Nanobody design against Bacillus subtilis YmfJ

A tyrosine on a helix of YmfJ, an uncharacterized Bacillus subtilis protein, marks this binding site, with hydrophobic residues nearby and a glutamate one turn away in each direction.

Target sequence: MSVLENWDSWKNFLGDRLNYAQDKGMSQDTITDLATEIGSYLANEVESKNEQEKVLADLWSVASKDEQHAIANMMVKLVENNSTH

Starting nanobody: QVQLVETGGGLVQPGGSLRLSCTASGYTFRFYAMNWVRQAPGKGLEWLSGIDGLDGDTYYVDSVKGRFTISRDNAKNTLYLQMNSLQPDDTAVYFCARSLPPTTDLSEMNYWGQGTQVTVSS

In silico complex, binder last:
């Protein structure tokens, strides 16, 4: 069982994480740290399982730190209210 | 540098109990799921149990449900596995492993400890 198998499962996982962080009142700085850690994990620590993950991993691998933060913030916006619940 | 160190293994008689610990360092422990995986002599790796860092949801392979309990203490950066009713076929090296999402896919576990031996024998 893996949420990395397809893009929709991955987005739903990220949305559930974001909802949890917001419900617990985590600061925007903490949410950004989590998003950056997730981006680095996807790019550097696992093999991509779909084309969407591969594109993100490739972009992350060539991005500057500021560009990684921008990608992370775009992912947060993308998955906002994107949840299985 | 990410490090995972297992302790608590040993020799135990059938029906006995052990509690394994895994101390983590070098990363933000509560952001990651943690897993227990074992390898019996001459066998492949078998995922046993996982626990999510943020919500604390727990997962088990059917063969250990009711006998094994996974838990974590985020303040101590420590993962636990309480193992009860141990039988000889539970004999294995037990590893803790980190994954970001909850998963049973071993290829998604990016850091592993060195393992601790559990032997169940008369």
């Amino acid at each position: 069982m893996s949420v990395l198998e397809n893009w929709d499962s991955w987005k739903n996982f990220l949305g559930d994480r974001l909802n949890y962080a917001q419900d617990k009142g985590m600061s925007q700085d903490t949410i950004t740290d989590l998003a950056t850690e997730i981006g680095s994990y996807l790019a550097n620590e696992v093999e991509s399982k779909n084309e969407q993950e591969k594109v993100l991993a490739d972009l992350w691998s060539v991005a500057s730190k500021d560009e990684q933060h921008a990608i992370a913030n775009m992912m947060v916006k993308l998955v906002e209210n994107n949840s299985t619940h | 540098q990410v490090q995972l160190v297992e302790t608590g293994g040993g020799l135990v008689q059938p029906g006995g109990s052990l509690r394994l610990s895994c101390t983590a360092s070098g990363y933000t422990f509560r952001f990651y799921a943690m897993n227990w995986v074992r390898q019996a002599p001459g066998k492949g790796l078998e995922w046993l149990s996982g626990i999510d860092g943020l919500d604390g949801d727990t997962y088990y392979v059917d063969s250990v449900k009711g006998r094994f309990t996974i838990s974590r203490d985020n303040a101590k950066n420590t993962l636990y596995l309480q193992m009860n009713s141990l039988q000889p076929d539970d004999t294995a090296v037990y590893f803790c492993a980190r994954s970001l999402p909850p998963t049973t896919d071993l290829s998604e576990m990016n850091y592993w400890g060195q393992g601790t031996q559990v032997t169940v024998s008369s």

All structures are computed, and calculation rather than experiment decides whether a swap strengthens binding, weakens it or leaves it alone. Numbering runs sequentially along each chain.

That tyrosine, target Y41, initially meets L100, P101, E108 and N110 of the binder's CDR3 loop. CDR1 lies against target L34 and E37, and CDR2 against target R17 and Y20. Each candidate is made from and compared with the parent, the best design so far. All swaps are in the binder.

The first candidate is Y32K/P101V/N110H. In the parent, Y32 of CDR1 hydrogen-bonds to target E37, P101 rests against target V3, F13 and Y41, and N110 touches target Y41 and hydrogen-bonds to E45. The combination is predicted to diminish binding greatly. No reliable pose emerges, and the blame cannot be divided among the swaps.

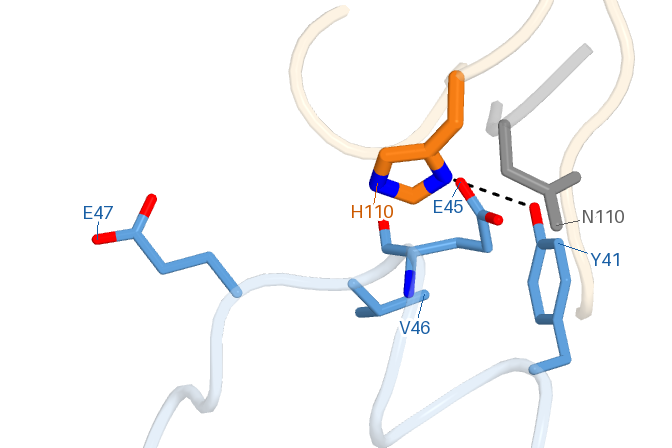
N110H near target Y41, E45, V46 and E47, with the old side chain gray, the new one orange and target residues blue. Throughout, dashed lines are the polar contacts of just the one model drawn; some don't hold up in repeat predictions, and the text doesn't count them.

E108V replaces a CDR3 glutamate that hydrogen-bonds to target S2, touches L4 and forms a salt bridge with K49. Predicted binding holds steady, and the parent stays. Valine keeps the backbone hydrogen bond to target Y41 and leans on V46, which may offset the lost polar contacts.

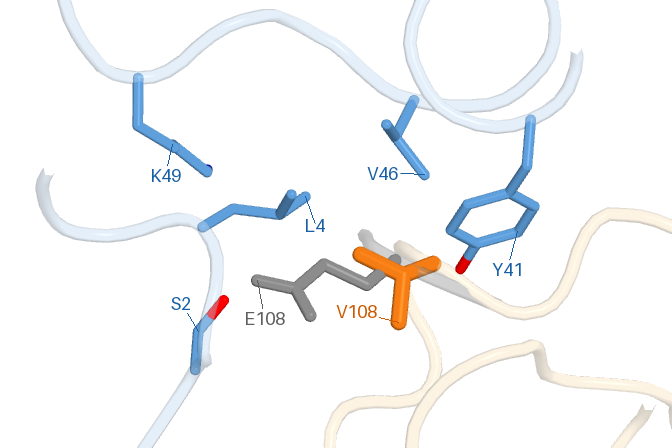
E108V with target S2, L4, Y41, V46 and K49.

P101F puts an aromatic ring where proline meets target V3, F13 and Y41. This is predicted to diminish binding. The binder cannot be placed with confidence; possibly the spot suits a compact, rigid residue better.

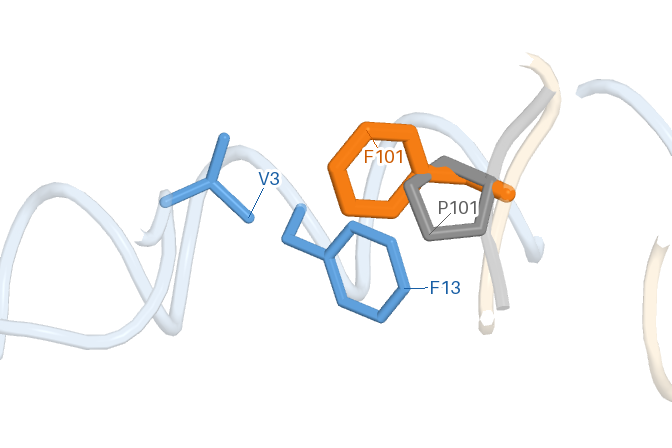
P101F with target V3 and F13, the old binder laid onto the new pose.

Y32G/P101W/N110G removes the side chains that bond to target E37 and E45 and enlarges the residue facing F13. Together the swaps are expected to diminish binding. There is no trustworthy pose to explain why.

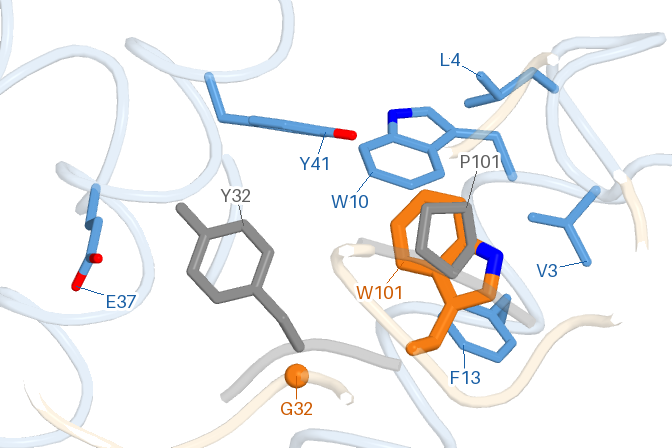
P101W and Y32G with target V3, L4, W10, F13, E37 and Y41.

Y32H/L100F/P101Y changes the partner of target E37, the leucine against target I38 and Y41, and the neighboring proline. The prediction is diminished binding. The pose is uncertain, so crowding by the adjacent new rings is only a guess.

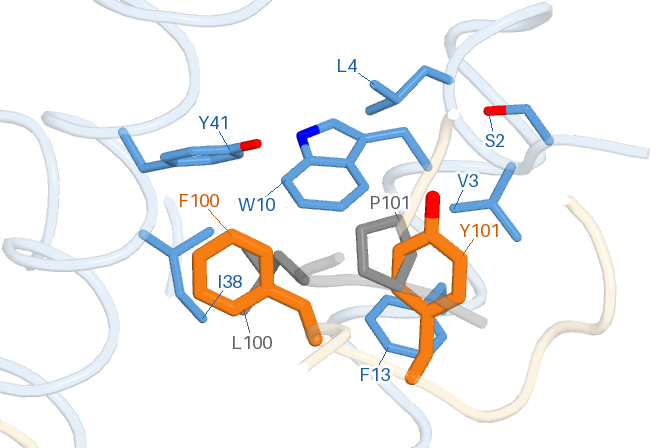
L100F and P101Y with target S2, V3, L4, W10, F13, I38 and Y41.

P101W/T104S/N110G alters the same proline, a CDR3 threonine bonded to the backbone of target M1, and the asparagine bonded to target E45. This set is predicted to boost binding and becomes the parent. W101 contacts target F13, S104 has no lasting partner, and G110 only grazes target E45, none of which explains the gain. The earlier candidate with Y32G in place of T104S lost ground, hinting that binder Y32 matters.

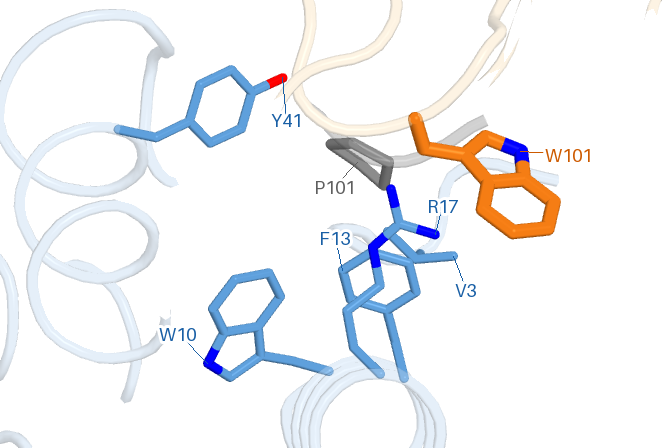
P101W with target V3, W10, F13, R17 and Y41.

P102L replaces a CDR3 proline that makes no stable contact with the target. The swap is predicted to diminish binding. Leucine finds no partner either, although binder L100 gains a backbone hydrogen bond to target Y41. Proline may serve by holding the loop's shape.

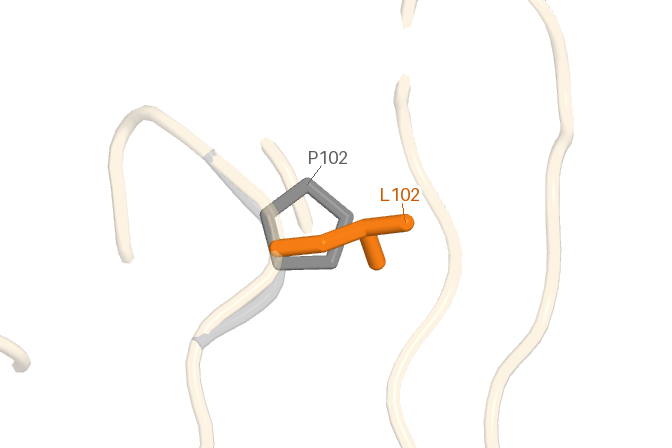
P102L, with no target residue close enough to draw.

L54F/S107G/G110K changes a CDR2 leucine lying against target R17 and Y20, a CDR3 serine skimming E45 and V46, and the glycine near E45. Computed binding is about the same, so the swaps are not kept. F54 extends to target A21, M26 and L34, while G107 brushes E45. K110 lies on target E45 and bonds to the backbone of N44. The added contacts bring no evident net benefit.

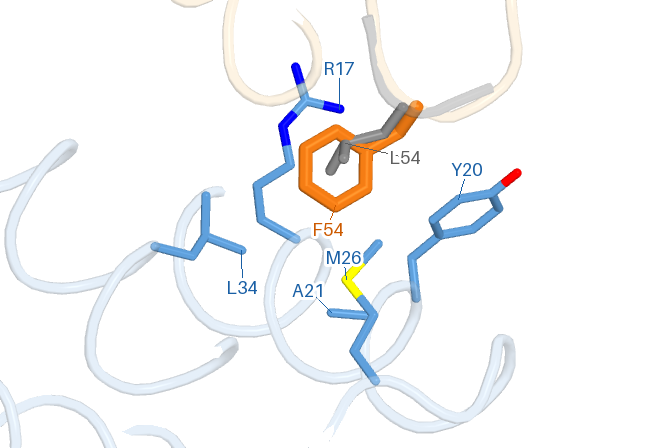
L54F with target R17, Y20, A21, M26 and L34.

F31H/W101P/M109F involves the CDR1 ring covering target T30, D33, L34 and E37, the tryptophan on target F13, and a CDR3 methionine without a steady partner. Binding is predicted to be essentially unchanged, and the parent stands. P101 regains target V3 and Y41. H31 gives up target T30 and D33 and, along with binder T28, hydrogen-bonds to E37, while binder Y32 loses that bond. Gains and losses may cancel.

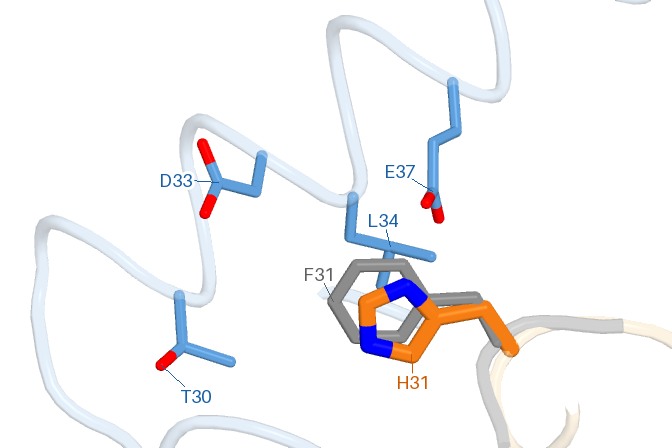
F31H with target T30, D33, L34 and E37.

L54F alone revisits the leucine beside target R17 and Y20. It leaves predicted binding about level and is not adopted. The ring keeps those contacts and adds target L34, but binder D55 comes off target Y20. The position seems to accept either hydrophobic side chain.

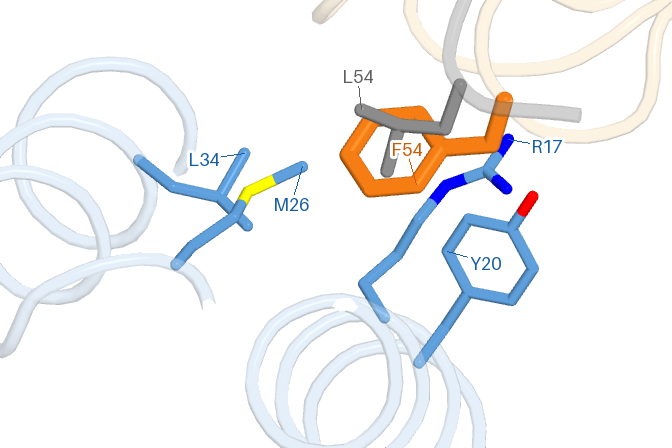
L54F with target R17, Y20, M26 and L34.

R30V replaces a CDR1 arginine that only just reaches target M26 and T30. No real change in binding is predicted, and the parent remains. Valine meets target Y20 in a shifted pose, where binder F31 trades target D33 and E37 for R17, and binder L54 loses its backbone bond to Y20. The exchange appears roughly even.

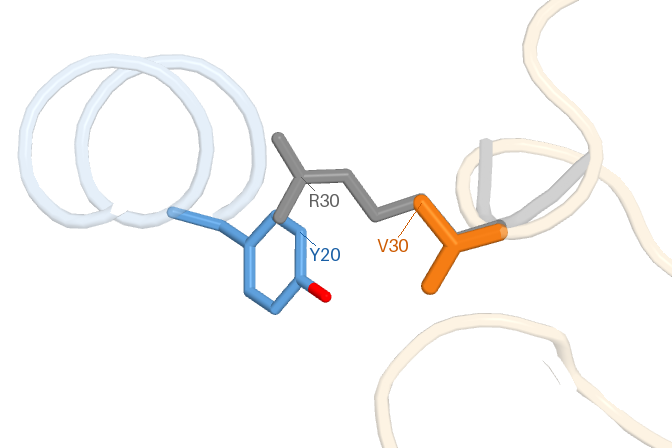
R30V with target Y20, the old binder laid onto the new pose.

W101P, on its own, returns the tryptophan on target F13 to proline. The reversal is predicted to boost binding and is carried forward. Proline again nestles among target V3, F13 and Y41, apparently a better fit than a large ring. The earlier gain therefore probably comes from T104S, N110G or both.

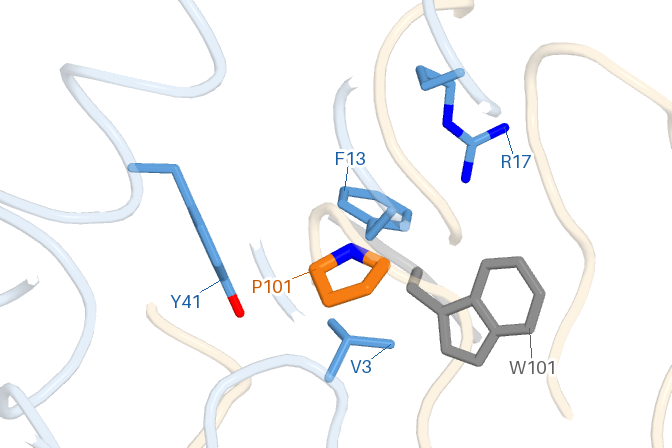
W101P with target V3, F13, R17 and Y41.

D105Y replaces a CDR3 aspartate salt-bridged to target K49. A slight boost in binding is predicted, making this the new parent. Tyrosine lies against target M1 and S2, and covering the start of that chain may be worth a little more than the charge pair.

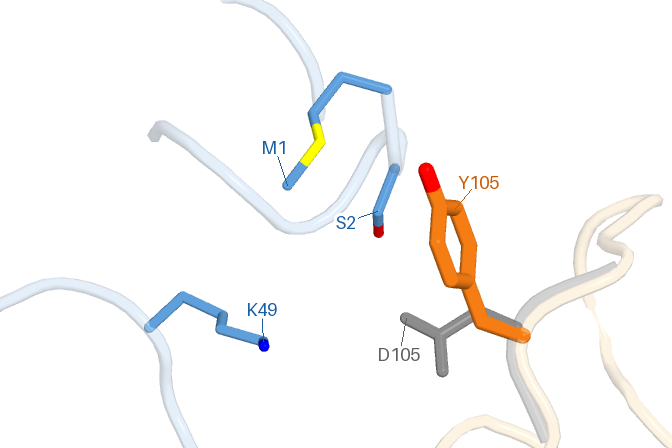
D105Y with target M1, S2 and K49.

Y32G/L54I/T103S removes the tyrosine bonded to target E37, reshapes the leucine on target R17 and Y20, and trims a CDR3 threonine that now has no regular partner. These swaps are predicted to diminish binding sharply. No dependable pose results. Losing Y32 is a plausible cause, though it is not isolated.

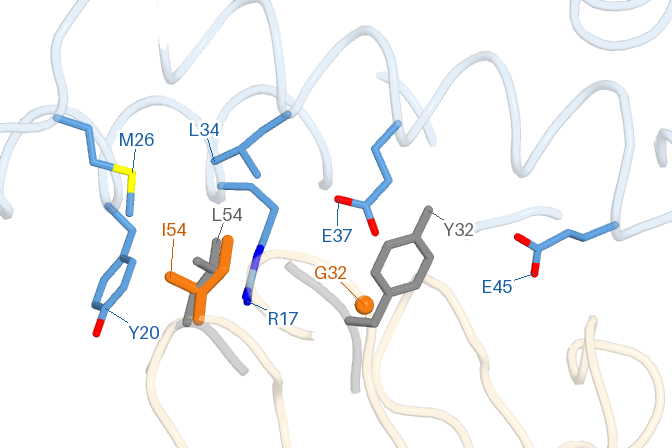
L54I and Y32G with target R17, Y20, M26, L34, E37 and E45.

G110N restores asparagine where glycine hardly reaches target E45. Binding is predicted to diminish greatly, even though asparagine hydrogen-bonds to the target backbone at N44 and E45. Elsewhere, binder F31 loses target T30 and D33, binder D55 loses target Y20, and binder E108 sits near the like-charged target E5. Asparagine may seat the binder less favorably. Size alone is an unlikely reason, since lysine is tolerated here alongside other swaps.

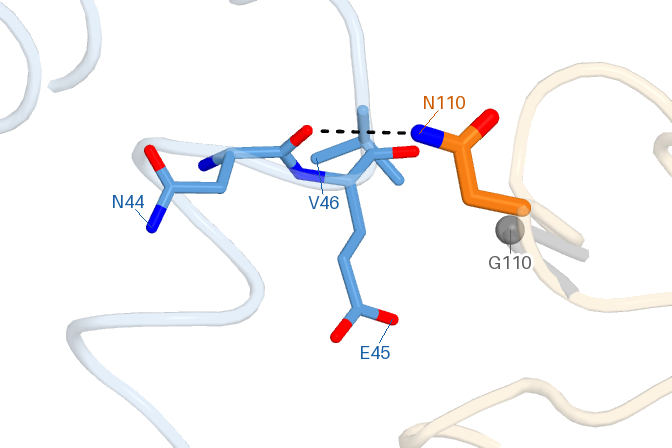
G110N with target N44, E45 and V46.

The best design overall is T104S/D105Y/N110G. It is predicted to bind far better than the start, with moderate confidence in the modelled interface.

Final sequence: QVQLVETGGGLVQPGGSLRLSCTASGYTFRFYAMNWVRQAPGKGLEWLSGIDGLDGDTYYVDSVKGRFTISRDNAKNTLYLQMNSLQPDDTAVYFCARSLPPTSYLSEMGYWGQGTQVTVSS

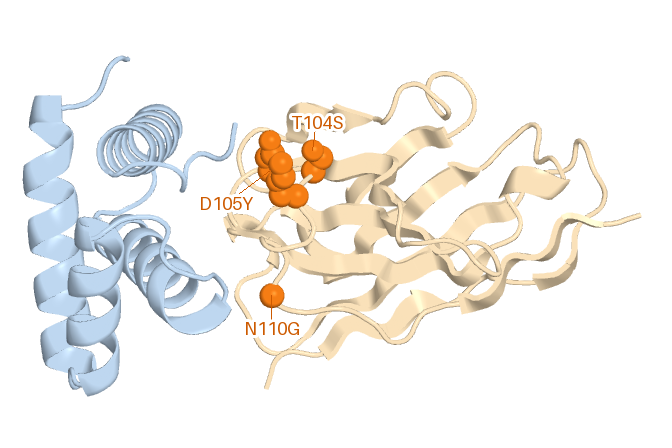
The final complex, with the target pale blue, the binder pale orange and side chains that differ from the start as orange spheres.

The predictions favor a compact hydrophobic center, with binder L100 and P101 covering target V3, F13, I38 and Y41, and proline retained at 102. Glycine is strongly preferred to asparagine at binder position 110, and tyrosine slightly preferred to aspartate at 105. T104S is never tested alone. Around the center, binder F31 and Y32 supply aromatic contact and a hydrogen bond at target E37, and leucine or phenylalanine at 54 covers target R17 and Y20. Salt bridges from binder D52 to target R17 and from binder R98 to target E45 persist but are untested, while binder positions 30 and 108 tolerate valine.

The predictions argue against large aromatics at 101 and, less directly, against replacing Y32, since every combination that does so fares worse. They also caution against choosing a swap for its added contacts, which may come at the expense of others across the interface.